The target was the bacterial phosphoribosylformylglycinamidine synthase subunit PurS.

Target sequence: MIKANVVVKLKKDVLDPQGKALKTALSNIGFHNINQIRQGKIFDIEMDETLSDIAEEELESICQNLLANPVIEDYDIKVQKSSS

Starting minibinder sequence: NNYDEENSIKSMEAELEKIGEDELELKFELTFVSGKVVEFEIEFEEDDEDEAEEILMEILEELREEYGINMKDMRYVMEVFETYMMLKDIIVQ

Backbone model:
């Protein structure tokens, strides 16, 4: 069993309309000191055990094709092999 | 090589405003990697989020047909829409 954690975030220079919505909502309920909120995604993935090189290549492909949009997002993949 | 990169969204802005007693407008501005800008708005009654979603789905289908918007970008527009719907009573009130 291979376990992985993927963190997906918008690139620094990309506007975050979801963060804008959250900031506006916070301002309207009395929190005026929030300069910026940016939203991200975290995926905890369990996959059948394979060769580690193959697993990392598959996770990279999953991020590029589905979990992230490489035009506007960066992702960080952390792989943790289970002891078996 | 990702050929669709030129037709990918590189920037998105959204704004929700109250435009009548019970009527809201959610406006989107999509900027593509090519530099093309597409703007659209969804006007809906405050208590009819289902109508707003239906209108958005029609717009997204048109964008797919006319501009080749990809699934990741359609998902992203939907995520932004859902965030604004979740927060609409706070944002406009």
């Amino acid at each position: 069993m291979i376990k992985a954690n993927v963190v997906v975030k918008l690139k620094k220079d990309v506007l975050d309309p979801q963060g804008k919505a959250l900031k506006t909502a916070l301002s309207n309920i009395g929190f005026h000191n929030i300069n910026q909120i940016r939203q991200g995604k975290i995926f905890d993935i369990e996959m059948d055990e394979t060769l580690s090189d193959i697993a990392e290549e598959e996770l990279e492909s999953i991020c590029q094709n589905l979990l992230a949009n490489p035009v506007i997002e960066d992702y960080d993949i952390k792989v943790q092999k289970s002891s078996s | 090589n990702n050929y669709d990169e030129e037709n990918s969204i590189k920037s998105m802005e959204a704004e929700l405003e109250k435009i009548g007693e019970d009527e809201l407008e959610l406006k989107f501005e999509l900027t593509f990697v090519s530099g093309k800008v597409v703007e659209f708005e969804i006007e809906f009654e405050e208590d009819d989020e289902d109508e707003a979603e239906e209108i958005l789905m029609e717009i997204l289908e048109e964008l797919r047909e006319e501009y080749g918007i990809n699934m990741k970008d359609m998902r992203y527009v939907m995520e932004v829409f859902e965030t604004y719907m979740m927060l609409k009573d706070i944002i406009v009130q």

None of these binders was made or assayed, and all structures and binding effects are predictions.

The first variant carried D73S in binder helix 3, where Asp73 formed a hydrogen bond with target Asn69. The mutation was predicted to be tolerated, with no clear gain, and the starting sequence remained the working design. Ser73 only grazed Asn69, suggesting that the hydrogen bond contributed little.

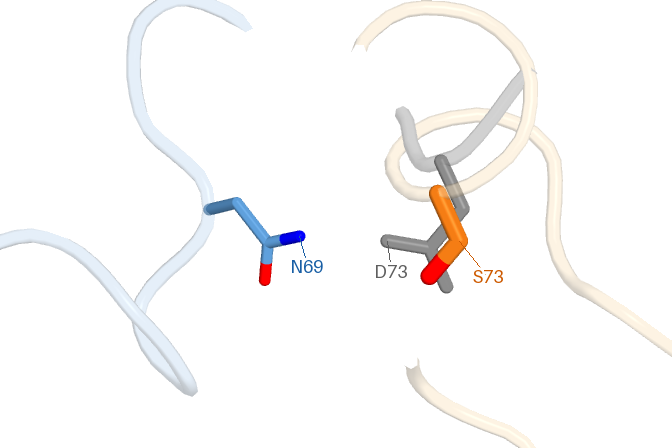
D73S beside target Asn69, with the old side chain in gray, the new one in orange and the target in blue. Only one of the repeated predictions is pictured each time, with dashes for its possible hydrogen bonds; the text follows the consensus of the predictions, so the two can differ.

The next variant combined M12D, V80Y and Y84V. Met12 in binder strand 1 lay against target Pro17; in helix 3, Val80 contacted target Pro17 and Gln18, while Tyr84 hydrogen-bonded to the Pro17 backbone and touched target Ala21. The combination was predicted to be severely damaging and was dropped. No bound arrangement could be modelled reliably. Adding charge and redistributing bulk around the nonpolar proline ring may have spoiled the fit, although no single mutation could be blamed.

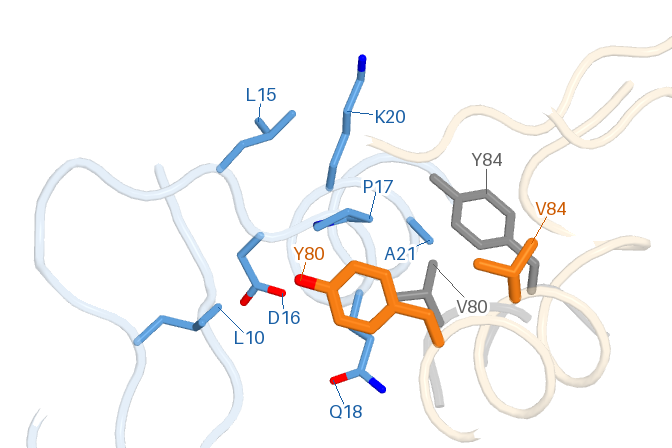
V80Y and Y84V near target Pro17, Gln18 and Ala21.

E5I replaced a glutamate in binder helix 1 that made only marginal contact with target Val71. This variant was expected to be a stronger binder and became the working design. Ile5 rested against Val71, whose hydrophobic side chain probably suited a branched hydrocarbon better than a carboxylate.

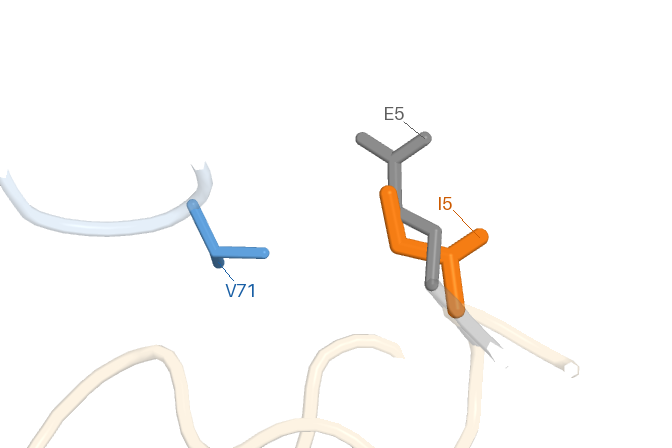
E5I beside target Val71.

K72N and Y84W were introduced together. Binder Lys72 donated hydrogen bonds to the backbone of target Gln64, Asn65 and Ala68 and touched Asn69, while binder Tyr84 contacted target Ala21. The pair scored about level with the working design and was not retained. Asn72 had no persistent target contact, whereas Trp84 hydrogen-bonded to the target Pro17 backbone and lay against Lys20 and Ala21. Either both changes were nearly neutral, or a gain at one site offset a loss at the other.

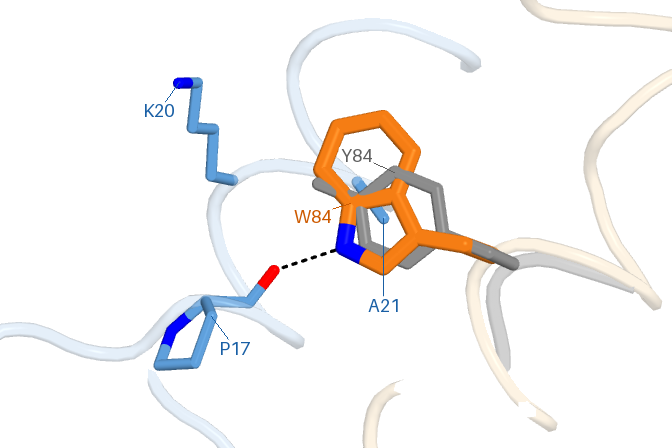
Y84W with target Pro17, Lys20 and Ala21.

Another variant joined K72N to V33A and Y84H. Val33, in a binder loop, brushed target Val71, and binder Lys72 and Tyr84 had the contacts just described. This set was predicted to impair binding greatly and was rejected. Ala33 made no lasting contact, Asn72 touched target Leu66 and hydrogen-bonded to its backbone, and His84 stayed on target Ala21. Binder Ala14 also lost its backbone hydrogen bond to target Lys20. Since K72N had been tolerated alongside Trp84, the loss probably depended on His84, Ala33 or the combination.

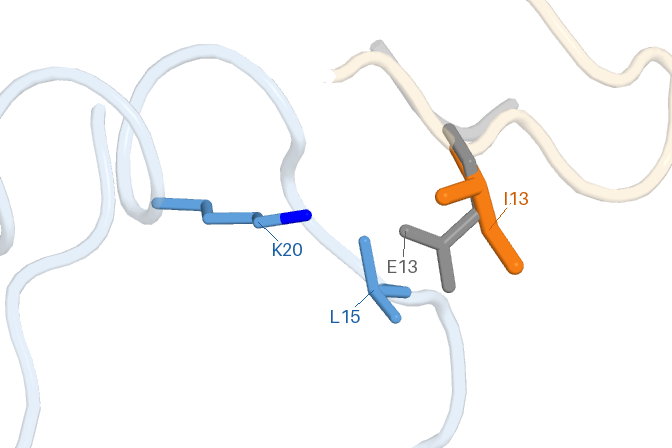
E13I beside target Leu15 and Lys20.



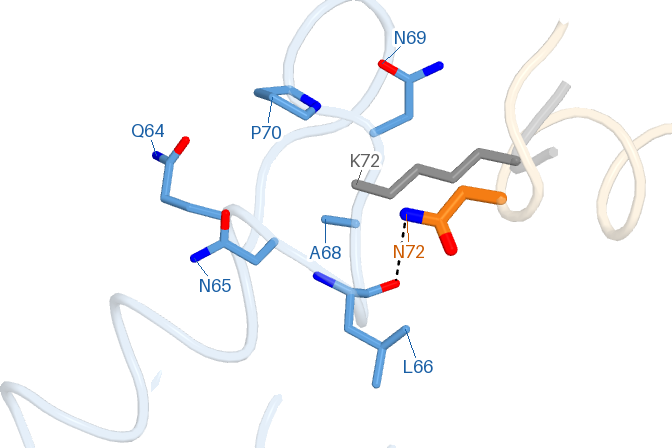
K72N with the target segment from Gln64 to Pro70.

Between those two K72N variants, the same working design had received E13I and E79Q. Glu13 in binder strand 1 lay against target Leu15, and Glu79 in helix 3 skimmed target Gln18. The pair scored below the working design and was discarded. Ile13 only lightly touched target Leu15 and Lys20, while Gln79 remained marginal at Gln18. Looser packing or the removal of two negative charges could have been responsible.

L87V shortened a helix 3 side chain that met target Ala21, Leu22 and Ala25. The variant was expected to be a weaker binder, so Leu87 stayed. Val87 kept both alanine contacts but no longer reached Leu22. Binder Thr83 picked up Leu22, while binder Ile91 lost Ala21. Leucine's extra length apparently helped fill the space beside the small alanines of this target helix.

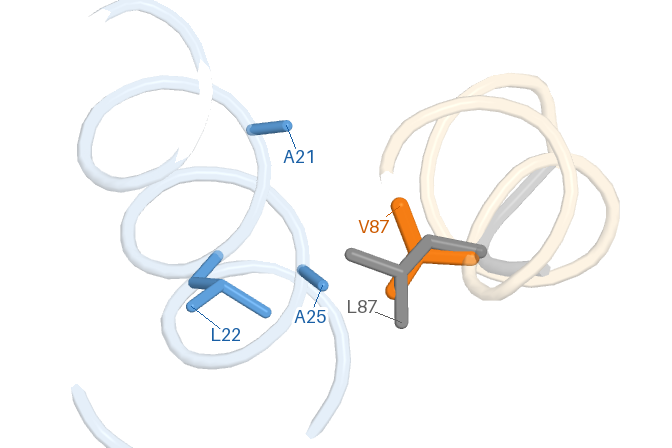
L87V facing target Ala21, Leu22 and Ala25.

Y76F removed the hydroxyl from Tyr76 in binder helix 3, which contacted target Ile72. The mutation was predicted to impair binding and was not kept. Phe76 touched target Leu10, Pro17 and Ile72, and binder Lys72 added packing against target Ala68. Binder Arg75 hydrogen-bonded to the target Leu66 backbone but approached the similarly charged target Lys41. These mostly added contacts did not readily explain the loss.

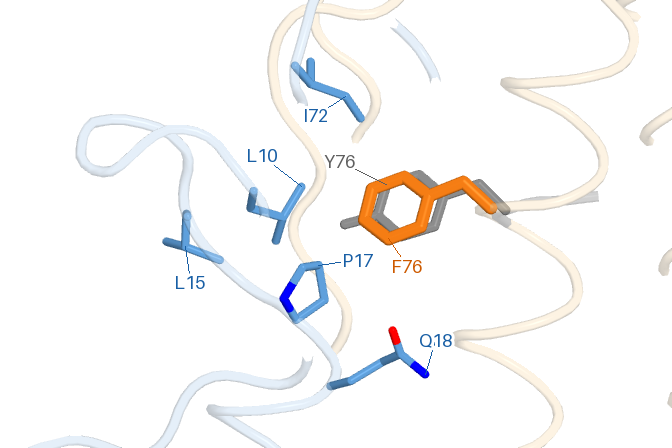
Y76F among target Leu10, Pro17 and Ile72.

M71F and Y76W were then paired in helix 3. Binder Met71 had no stable target contact, and Tyr76 lay against target Ile72. The pair was predicted to be advantageous and entered the working design. Phe71 reached target Leu66, and Trp76 spanned target Val14, Pro17 and Ile72. The Lys72 and Arg75 contacts seen with Y76F reappeared, so the approach to Lys41 was evidently not prohibitive. Binder Asp73 lost its bond to target Asn69, and binder Val80 its contact with target Gln18. Together, the aromatic side chains probably buried more hydrophobic surface.

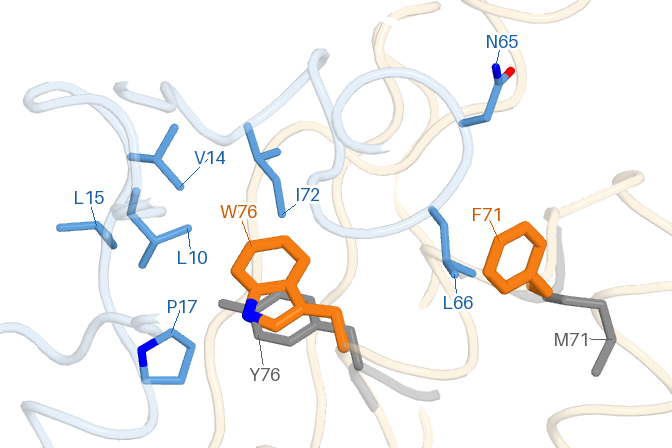
Y76W and M71F with target Val14, Pro17, Leu66 and Ile72.

The following variant contained K10Y, K72W and W76V. Lys10 in binder strand 1 grazed target Val14, Val71 and Ile72. Binder Lys72 hydrogen-bonded to the backbone of target Gln64 and Ala68 and touched Asn65 and Asn69, while Trp76 covered its hydrophobic patch. The variant scored far below the working design and was abandoned. It gave no reliable model of the complex. Shrinking residue 76 while placing a bulky ring at a polar site plausibly disrupted the fit, but the effects were not separable.

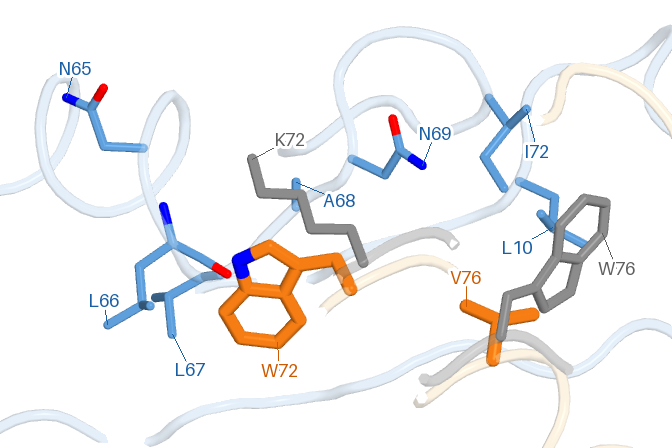
K72W and W76V near target Leu10, Asn65, Ala68, Asn69 and Ile72.

E6K, N70T and I90F came next. Neither Glu6 in binder helix 1 nor Asn70 in a binder loop consistently touched the target; Ile90 in helix 3 contacted target Ala25 and hydrogen-bonded through its backbone to target Asn28. The set was predicted to be tolerated but was not adopted. Lys6 and Thr70 remained unengaged, while Phe90 kept both interactions and added target Ile29, apparently without net benefit.

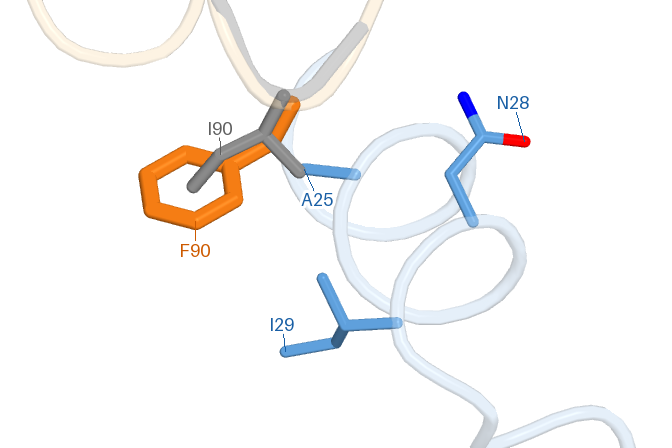
I90F with target Ala25, Asn28 and Ile29.

F71I replaced the binder ring that rested on target Leu66. This variant was expected to be a weaker binder, and Phe71 was retained. Ile71 made no sustained contact, and binder Arg75 lost its bond to the Leu66 backbone. Binder Lys72 gained interactions with target Asn65 and Leu66, and binder Asp73 regained its bond to target Asn69, but these did not compensate. The shorter, branched side chain probably could not reach as far as the phenyl ring.

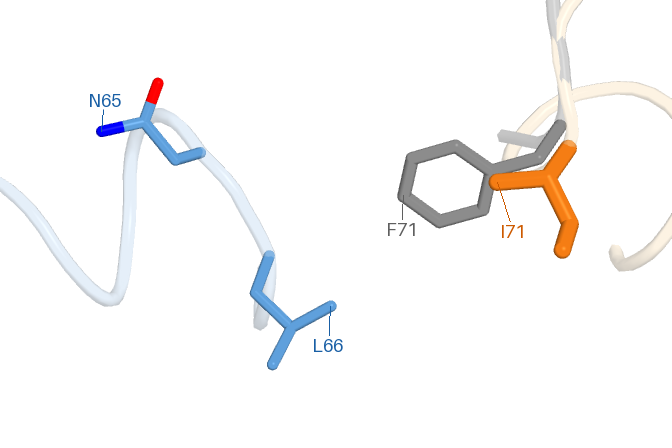
F71I near target Asn65 and Leu66.

E79N altered binder Glu79, which now formed a salt bridge with target Lys41. The mutation was predicted to be damaging and was set aside. Asn79 merely brushed target Gln18, although binder Asp73 and Val80 recovered their contacts with target Asn69 and Gln18, respectively. Losing the charge pair was the likely cause, particularly with binder Arg75 also near Lys41.

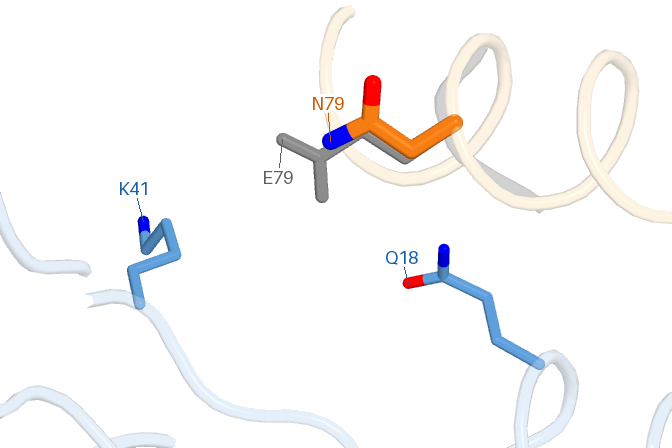
E79N with target Gln18 and Lys41.

M12W enlarged the strand 1 residue that lay against target Pro17. It was predicted to impair binding severely, and Met12 was kept. The binder could not be placed on the target with confidence. Flexible methionine may have fitted a space too confined for a rigid indole.

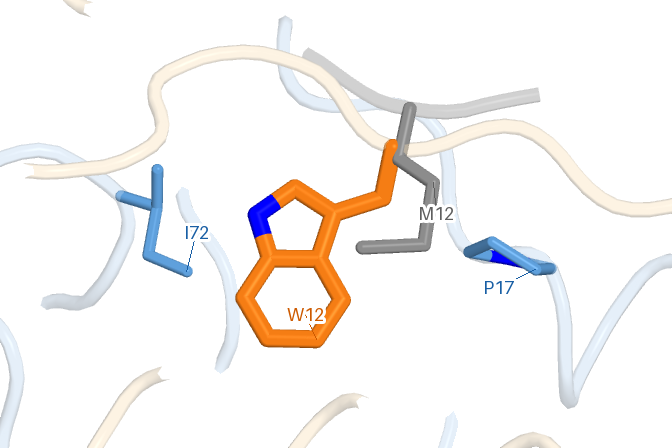
M12W near target Pro17 and Ile72.

I90L exchanged binder Ile90, which contacted target Ala25 and Asn28, for its isomer. Predicted binding was essentially unchanged, and the working design stood. Leu90 preserved the Ala25 packing and the backbone hydrogen bond to Asn28. As with Phe90, this suggested that side-chain shape mattered little here.

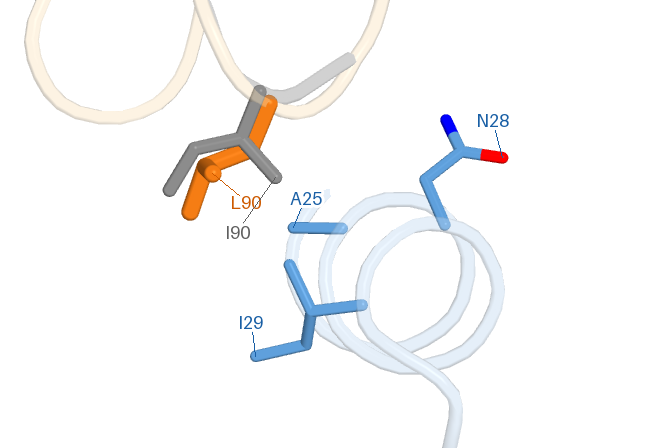
I90L with target Ala25, Asn28 and Ile29.

A14V, V77I and V80T were applied together. Ala14 in binder strand 1 hydrogen-bonded through its backbone to target Lys20; in helix 3, Val77 had no regular target contact and Val80 touched target Pro17. The combination was predicted to improve binding and became the working design. Binder Val14 kept the hydrogen bond and added contact with Pro17, Thr80 met both Pro17 and target Gln18, and Ile77 stayed unengaged. Binder Tyr84 also regained its bond to the Pro17 backbone. A closer fit around the proline probably helped, although no mutation was isolated.

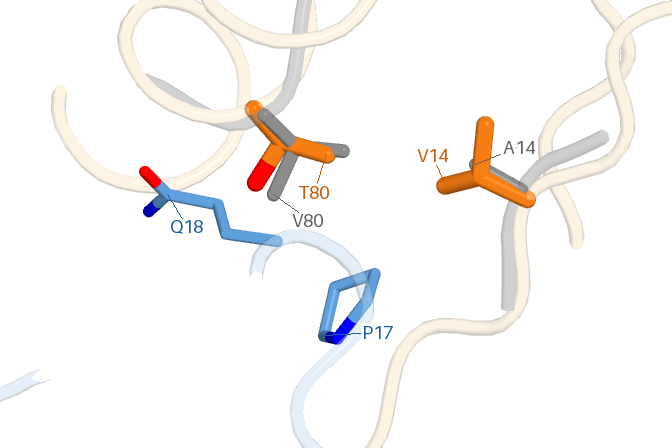
V80T and A14V around target Pro17 and Gln18.

This was the best design overall. It carried E5I, A14V, M71F, Y76W, V77I and V80T, had a confidently modelled interface, and was expected to be a much stronger binder than the starting sequence.

Final sequence: NNYDIENSIKSMEVELEKIGEDELELKFELTFVSGKVVEFEIEFEEDDEDEAEEILMEILEELREEYGINFKDMRWIMETFETYMMLKDIIVQ

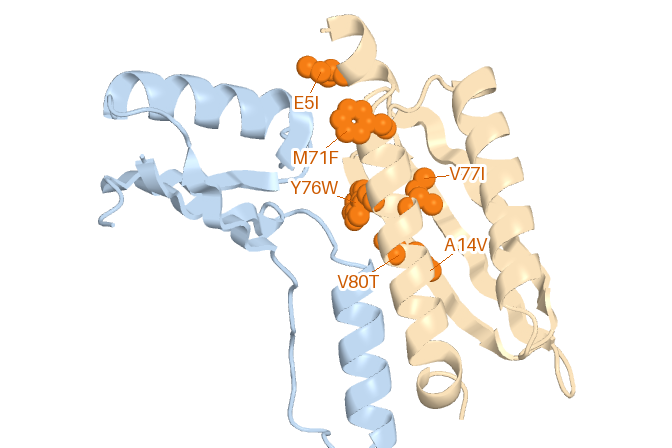
The final complex, with the target in pale blue, the binder in pale orange and the side chains that differ from the start as orange spheres.

Overall, the predictions favored a binder that enclosed target Pro17 with flexible Met12, compact Val14 and Thr80, aromatic Trp76 and a hydrogen bond from Tyr84. Along helix 3, they favored a phenyl ring at position 71 against target Leu66, an acid at 79 opposite target Lys41, and a leucine at 87 long enough to reach target Leu22. Hydrophobic Ile5 was also favored, although its contact with target Val71 was not prominent in the final model. Backbone hydrogen bonds from binder residues 14, 90 and 91 to target Lys20 and Asn28 supported the interface. Binder positions 73 and 90 accepted the substitutions tried, whereas replacing Lys72 was tolerated only as asparagine alongside Trp84. The predictions disfavored tryptophan at 12, isoleucine at 71, phenylalanine at 76, asparagine at 79 and valine at 87, as well as simultaneous large changes in size and charge around target Pro17.